The target is a probable Fe(2+)-trafficking protein from Pseudomonadota, shown here as a sequence that may be one domain of it. The binder is a nanobody (VHH) of 124 residues.

Target sequence: MARMVHCIKLNKEAEGLDFPPLPGDLGKKIWQNVSKEAWAGWLKHQTMLINENRLNMADPRARQYLIKQTEKYFFGDGADQAAGYVPPPAA

Starting nanobody: QVQLQESGGGLVQPGGSLRLSCAASGRSSGFYVDGWFRQAPGKGREFVASIDWDGSYTDYTDSVKGRFTISRDNAKNTMYLQMNNLKPEDTATYYCARLLAFTFTREAEFYEHWGQGTQVTVSS

Computed backbone of the complex, before any changes:
């Protein structure tokens, strides 16, 4: 029997995720408030951000960027559109 | 495209141990999570464990917690599953899989690349 959540992105009751999709408090908040359908929508947007900004998995700034964008997508004013990634300033 | 190849399966007595390996080859891009799934005859693929690309986070299904350990060696492009205290119910074909996203899930349908499988048989 599928676990149901009130999905804040879709504004309706929908099937939730089996467990938190990210570690930490953000992952728990997503698990509690975001449906599987809405999460799949974010993964499509995540792929666009990775490709358009040429994010590099060896760069820890890229992981932090994606975490911040996930939070903005569901709980903030919205994630970046294409080509929104700005590398940290040089020292 | 990523190619995955399992090895290390075999026949073992109850209480025994095996270590499975999943060697990755080919071009890999983006962020990913790797997992182990298993399938007994006549059943669907069951999630066993997962690990992210740098090993920061792991996840295990309840029936293997404390017995199985997932790890990786990125210098060798290889993921491992150490299986201790094996039980007859662990008998299955074990598959490694890769999901090309920064997400964790136990659902096989999200994983995009699969190995060919390695047989683990636990029998006295």
């Amino acid at each position: 029997m599928a676990r149901m959540v009130h999905c804040i992105k879709l504004n309706k009751e929908a099937e939730g995720l089996d467990f938190p999709p990210l570690p930490g408090d953000l992952g728990k908040k997503i698990w509690q408030n975001v449906s599987k359908e809405a999460w799949a929508g974010w993964l499509k947007h995540q792929t666009m951000l990775i490709n358009e900004n040429r994010l590099n998995m060896a760069d820890p700034r890229a992981r932090q960027y994606l975490i911040k964008q996930t939070e903005k997508y569901f709980f903030g004013d919205g994630a970046d559109q294409a080509a929104g990634y700005v590398p940290p300033p040089a020292a | 495209q990523v190619q995955l190849q399992e090895s290390g399966g075999g026949l073992v007595q109850p209480g025994g141990s095996l270590r499975l390996s999943c060697a990755a080859s080919g071009r890999s891009s983006g962020f990913y999570v790797d997992g182990w799934f298993r399938q007994a005859p006549g059943k669907g693929r069951e999630f066993v464990a997962s690990i992210d690309w740098d090993g920061s986070y792991t996840d295990y299904t309840d029936s293997v917690k404390g017995r199985f350990t997932i790890s990786r060696d990125n210098a060798k492009n290889t993921m491992y599953l150490q299986m201790n205290n094996l039980k007859p119910e662990d008998t299955a074909t074990y598959y490694c899989a890769r999901l090309l996203a920064f997400t964790f899930t136990r659902e096989a349908e999200f994983y995009e690349h699969w190995g060919q499988g390695t047989q683990v048989t636990v029998s006295s």

The site combines helices and loops. The target's helices contribute Lys36, Trp39, Ala40, Leu43, Gln46, Thr47, Ile50, Ala62, Arg63, Leu66 and Ile67, while its loops contribute Leu17 to Pro23 and Leu55 to Met57. Numbering is sequential along each chain and follows no antibody scheme.

All structures and outcomes here are predictions from a model, untested by experiment. Each variant is built on and compared with the parent, the best design up to that point.

What does F110A do, in the binder's CDR3, where Phe110 rests against the target's Lys36?

Prediction: The variant is expected to be a much weaker binder, and the model cannot place it reliably on the target. Alanine probably leaves bare a surface that the ring covers, including the hydrocarbon part of the lysine.

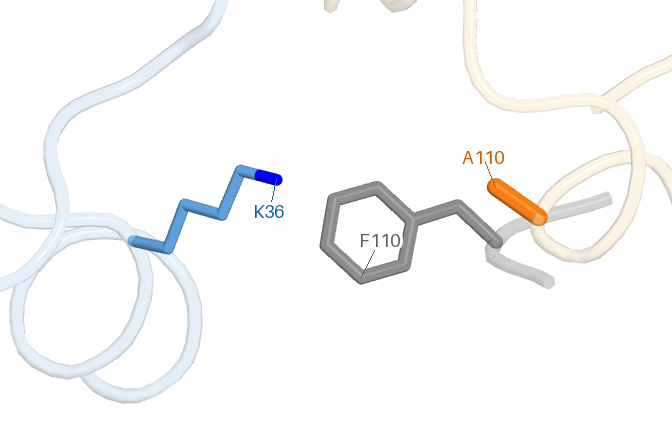
F110A beside the target's Lys36, with the old side chain in gray, the new one in orange and target residues in blue, as in the other close-ups. Dashes in these pictures mark polar contacts in a single prediction; only those that persist from model to model count as bonds in the text.

Also in CDR3, Phe104 lies against the target's Pro21 and Pro23 and forms a backbone-to-backbone hydrogen bond with Pro21. How does F104T fare?

Prediction: A weaker binder is expected. Thr104 only grazes Pro21, and the hydrogen bond disappears. The fit of the phenyl ring against the prolines may help hold the two backbones together.

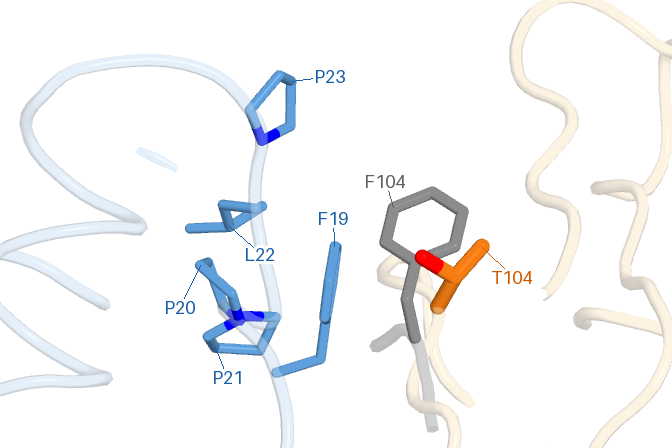
F104T with target residues Phe19 to Pro23.

What about F104M, which offers the same target prolines a flexible, nonpolar chain in place of the ring?

Prediction: This too is expected to bind more weakly. Met104 hardly reaches Pro21 and also loses the backbone bond, suggesting that hydrophobicity alone is not enough here.

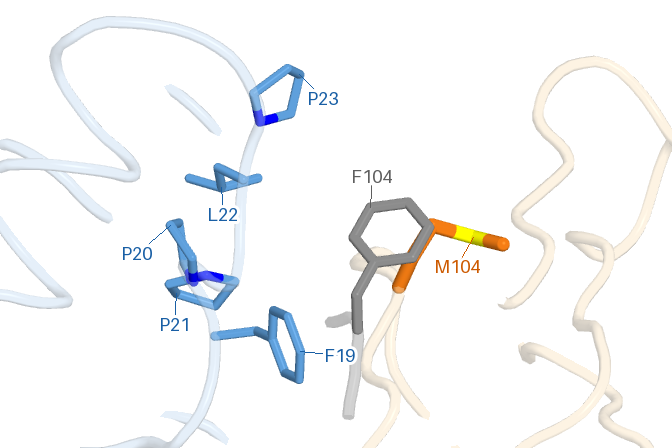
F104M alongside the target loop from Phe19 to Pro23.

The binder's Tyr32, in CDR1, touches the target's Met57, and its Asp59, in CDR2, touches the target's Phe19. What follows from combining Y32G and D59K?

Prediction: The pair is expected to make a weaker binder. Neither new residue keeps a lasting contact, and the binder's Phe31 loses the target's Leu55, Ala62 and Leu66. Removing the tyrosine may loosen CDR1, but its effect cannot be separated from the charge reversal.

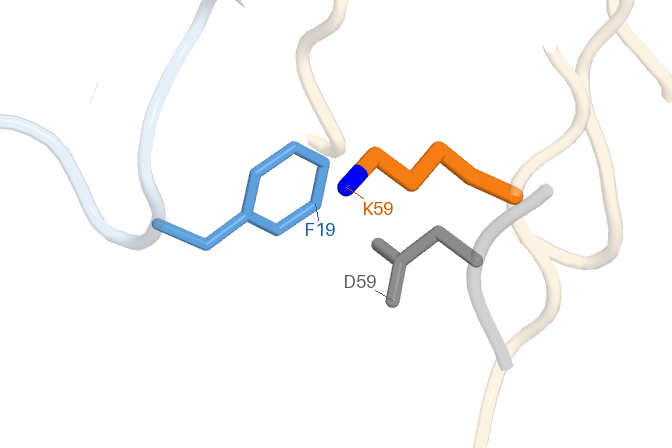
D59K near the target's Phe19.

Asp52 in CDR2 forms a salt bridge with the target's Arg63. How does the binder respond to D52A?

Prediction: Binding is expected to weaken. Ala52 makes no sustained contact with the target. The binder's Asp54 also pairs with Arg63, but the arginine appears to benefit from having both acids.

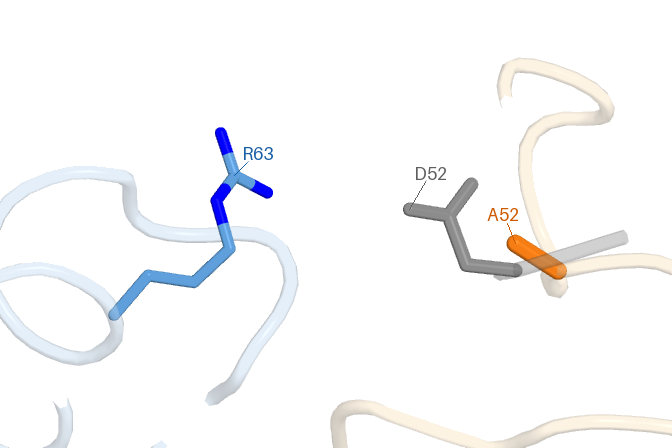
D52A with the target's Arg63.

The binder's Trp53 lies against the target's Arg63, while its Thr103 hydrogen-bonds to the target's Trp39 and touches both Trp39 and Leu43. What happens with W53T and T103M together?

Prediction: The result is expected to be a weaker binder. Thr53 falls out of contact. Met103 touches Pro21, Trp39 and Leu43 but lacks the hydrogen bond. The missing ring, the missing hydroxyl or both could be responsible.

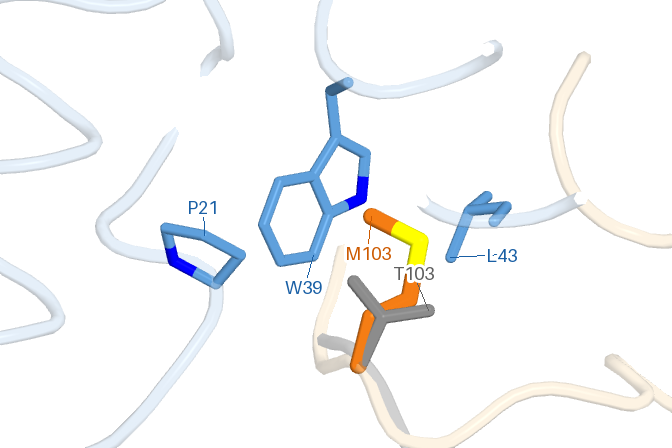
T103M among the target's Pro21, Trp39 and Leu43.

Ser56 in CDR2 just brushes the target's Arg63. What is the effect of S56W?

Prediction: This variant is expected to be a stronger binder and becomes the parent. Trp56 reaches the target's Pro23, Arg63 and Ile67, and the binder's Glu109 gains a salt bridge to the target's Lys36. The broad indole probably covers surface that serine is too small to reach.

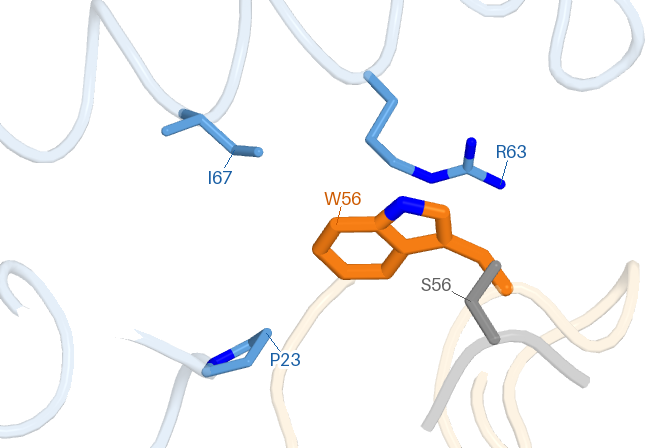
S56W with the target's Pro23, Arg63 and Ile67.

How does F104W fare, enlarging the binder ring that meets the target's Pro21 and Pro23?

Prediction: Here a weaker binder is expected. Trp104 keeps the backbone bond to Pro21, but its packing shifts to Leu22 and Pro23, and the binder's Trp56 loses Pro23. The larger ring may disturb an arrangement that suits phenylalanine.

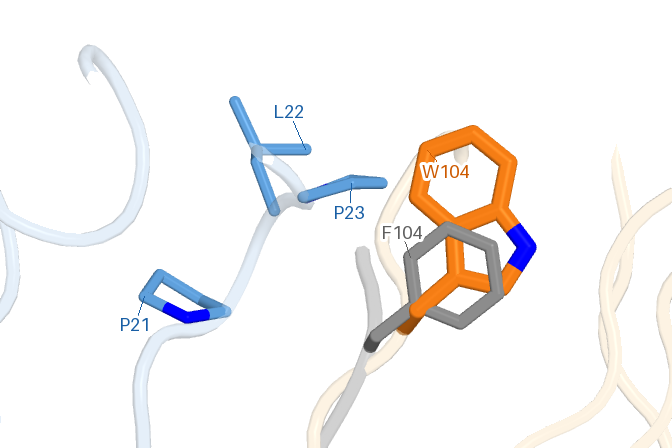
F104W beside the target's Pro21, Leu22 and Pro23.

The parent's Glu109 pairs with the target's Lys36, and its Phe110 touches the target's Lys36 and Leu43. What comes of E109S with F110K?

Prediction: The combination is expected to be a far weaker binder, with no dependable bound structure. It removes an acid and a ring while putting a positive charge near Lys36. The result agrees with F110A, although either substitution could contribute.

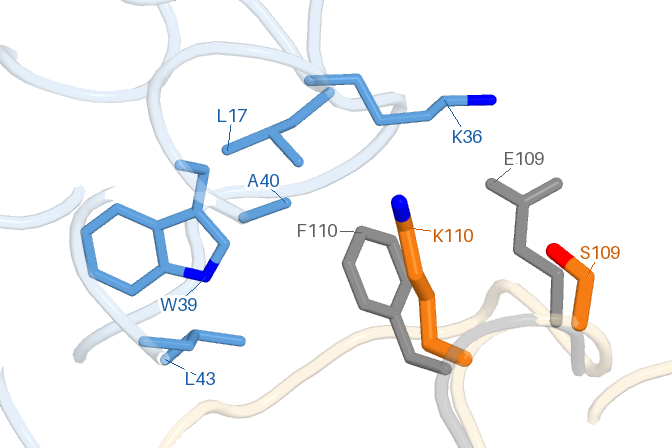
E109S and F110K laid onto the parent's pose, with the target's Leu17, Lys36, Trp39, Ala40 and Leu43.

Tyr57 in CDR2 sits against the target's Pro23. Where does Y57R lead?

Prediction: It is expected to yield a weaker binder. Arg57 touches the target's Phe19, Leu22 and Pro23 and hydrogen-bonds to the Leu22 backbone, while the binder's Phe104 loses Pro23. That loss, or the cost of placing a charge on a nonpolar loop, may outweigh the added contacts.

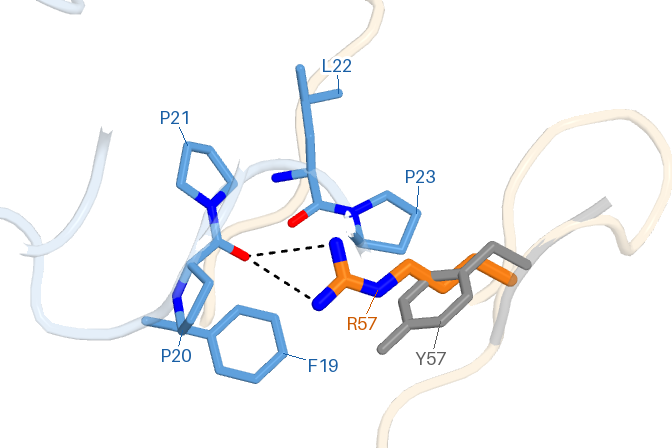
Y57R with target residues Phe19 to Pro23.

The parent's Trp53 now touches the target's Met57 and Arg63 and hydrogen-bonds to the Met57 backbone, while its Trp56 spans Pro23, Arg63 and Ile67. What do W53H and W56S do together?

Prediction: A much weaker binder is expected. His53 only skims Arg63, Ser56 has no stable contact, and the binder's Phe31 loses the target's Ile50, Leu55 and Asn56. Undoing S56W probably explains part of the drop, and the smaller ring at position 53 may add to it.

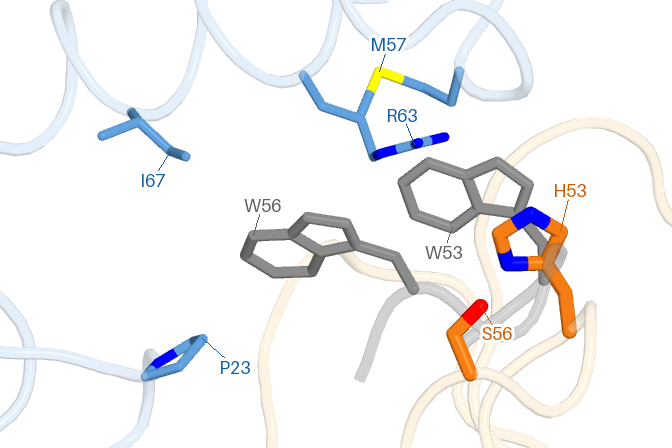
W53H and W56S with the target's Pro23, Met57, Arg63 and Ile67.

Phe31 in CDR1 nestles among the target's Ile50, Leu55, Asn56, Met57, Ala62 and Leu66. What difference does the added hydroxyl of F31Y make?

Prediction: The variant is expected to bind far more weakly. Tyr31 touches only Met57 and Arg63, and the binder's Tyr32 and Trp53 lose a contact and a hydrogen bond, respectively, with Met57. The largely nonpolar pocket seems to offer the hydroxyl no room or no partner.

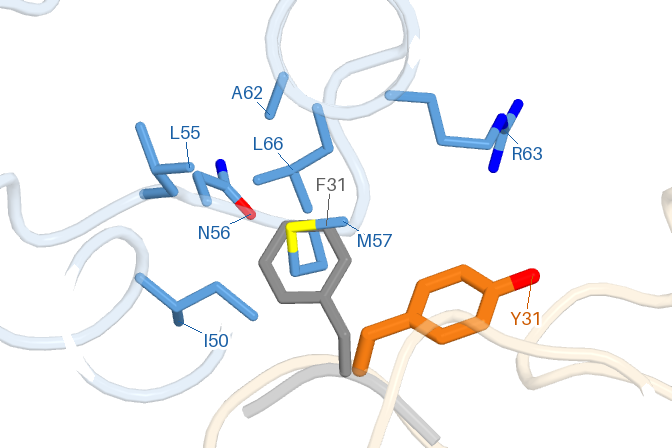
F31Y with the target's Ile50, Leu55, Asn56, Met57, Ala62, Arg63 and Leu66.

The binder's Gly30 in CDR1 and Leu100 in CDR3 lightly touch the target's Met57 and Thr47, respectively. How do G30S and L100M fare as a pair?

Prediction: This variant is expected to be a stronger binder, and both substitutions are carried forward. Ser30 still only grazes Met57, and Met100 has no persistent target contact. The contacts do not explain the gain, and neither substitution can be credited alone.

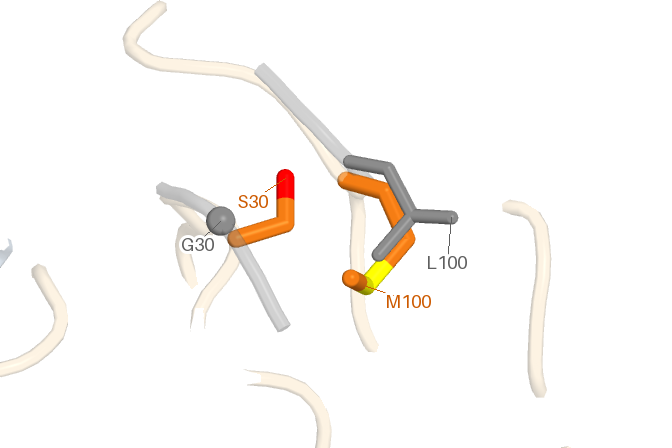
G30S and L100M, with no target residue close enough to be drawn.

What happens when F31Y is combined with F104D, changing both the binder ring in the pocket by the target's Ile50 and Leu66 and the one against its Pro21 and Pro23?

Prediction: The outcome is expected to be a much weaker binder, for which the model finds no convincing placement. An aspartate is probably a poor match for prolines, but F31Y is already very costly alone, so the share due to F104D is unknown.

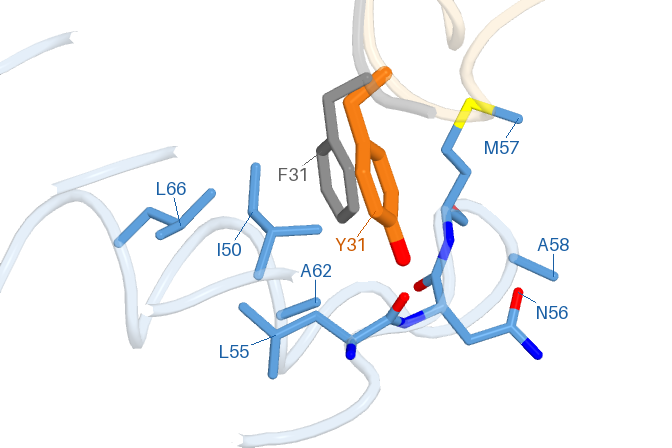
F31Y laid onto the parent's pose, with the target's Ile50, Leu55, Asn56, Met57, Ala58, Ala62 and Leu66.

Asp54 in CDR2 makes a salt bridge with the target's Arg63. What does D54E do, keeping the charge and lengthening the side chain?

Prediction: Binding is expected to be far weaker. Glu54 loses the salt bridge and merely brushes the target's Ala58, while the binder's Phe31 loses the target's Leu55, Asn56 and Ala62. The pairing seems to depend on the acid's exact reach as well as its charge.

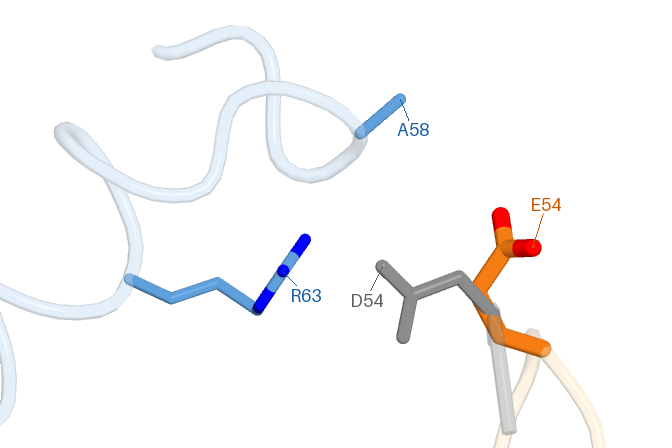
D54E with the target's Ala58 and Arg63.

Phe102 in CDR3 contacts the target's Leu22, Arg63, Leu66 and Ile67, and its backbone hydrogen-bonds to the target's Gln46. How does F102W compare?

Prediction: A stronger binder is expected, and this variant becomes the parent. Trp102 keeps the same partners and may fill the space between them more fully. The binder's Thr103 and Glu107 gain hydrogen bonds to the target backbone at Pro21 and Asp18, respectively. Some interactions go, including the binder's Trp56 contact with Ile67, its Phe104 packing against Pro21 and its Glu107 salt bridge to Lys36.

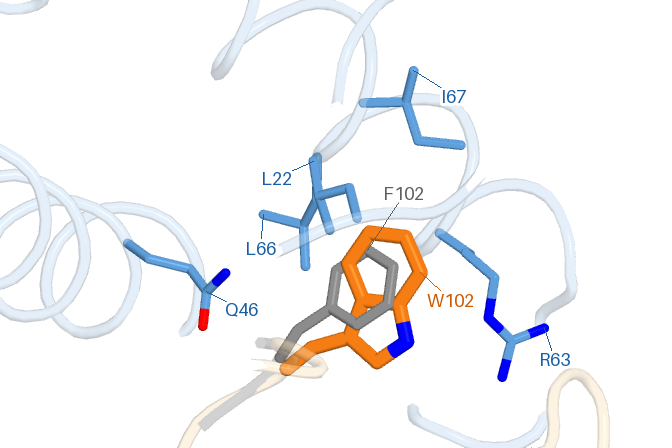
F102W among the target's Leu22, Gln46, Arg63, Leu66 and Ile67.

In this parent, Phe104 rests on the target's Pro23 and retains its backbone bond to Pro21. What is the effect of F104L?

Prediction: The variant is expected to be a much weaker binder. Leu104 keeps that bond and touches the target's Phe19, Pro21, Leu22 and Pro23, but the binder's Tyr57 loses Pro23 and its Thr103 loses the hydrogen bond to Pro21. Phenylalanine's shape may matter as much for positioning its neighbors as for its own contacts.

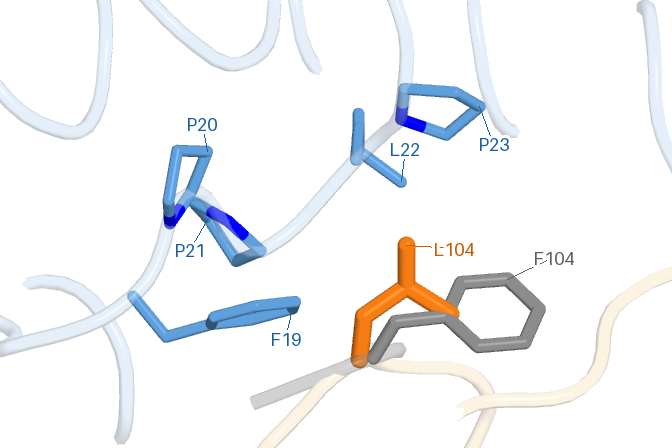
F104L with target residues Phe19 to Pro23.

The best design overall carries G30S, S56W, L100M and F102W. It is expected to be a much stronger binder than the starting nanobody, and its interface is modelled with confidence.

Final sequence: QVQLQESGGGLVQPGGSLRLSCAASGRSSSFYVDGWFRQAPGKGREFVASIDWDGWYTDYTDSVKGRFTISRDNAKNTMYLQMNNLKPEDTATYYCARLMAWTFTREAEFYEHWGQGTQVTVSS

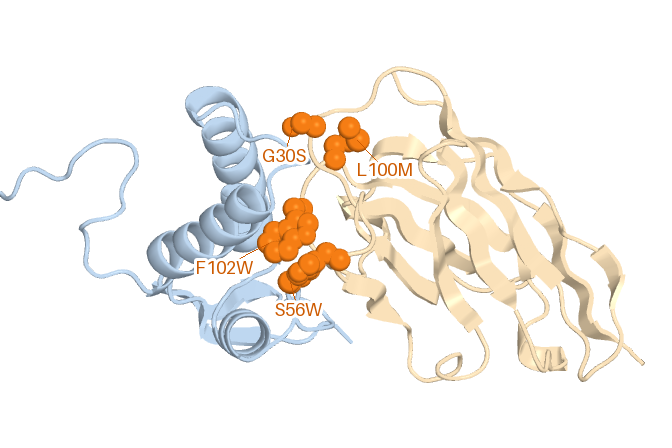
The whole final complex, with the target in pale blue, the binder in pale orange and the side chains that differ from the start as orange spheres.

Against this target, the predictions favor aromatic side chains matched in size to each surface. They prefer phenylalanine at binder position 31, in the pocket by the target's Ile50 and Leu66, at 104 against the proline loop, and at 110 by the target's Lys36 and Leu43. Tryptophan is favored at binder position 56, across the target's Pro23 and Arg63, and at 102, among its Leu22, Leu66 and Ile67. Tyrosine is preferred to arginine at binder position 57.

The favored polar anchors are the binder's Asp52 and Asp54, both paired with the target's Arg63. The binder's Tyr32, Trp53, Thr103 and Glu109 also look worth keeping, and Ser30 and Met100 are favored as a pair, though all of these are judged only from combined substitutions.

The predictions argue against a hydroxyl on the binder's ring at 31, removing the acid at 52, lengthening the acid at 54, stripping the ring from 110, or any of the replacements tried at 104. Extra contacts at one position appear to help only when the surrounding fit largely survives.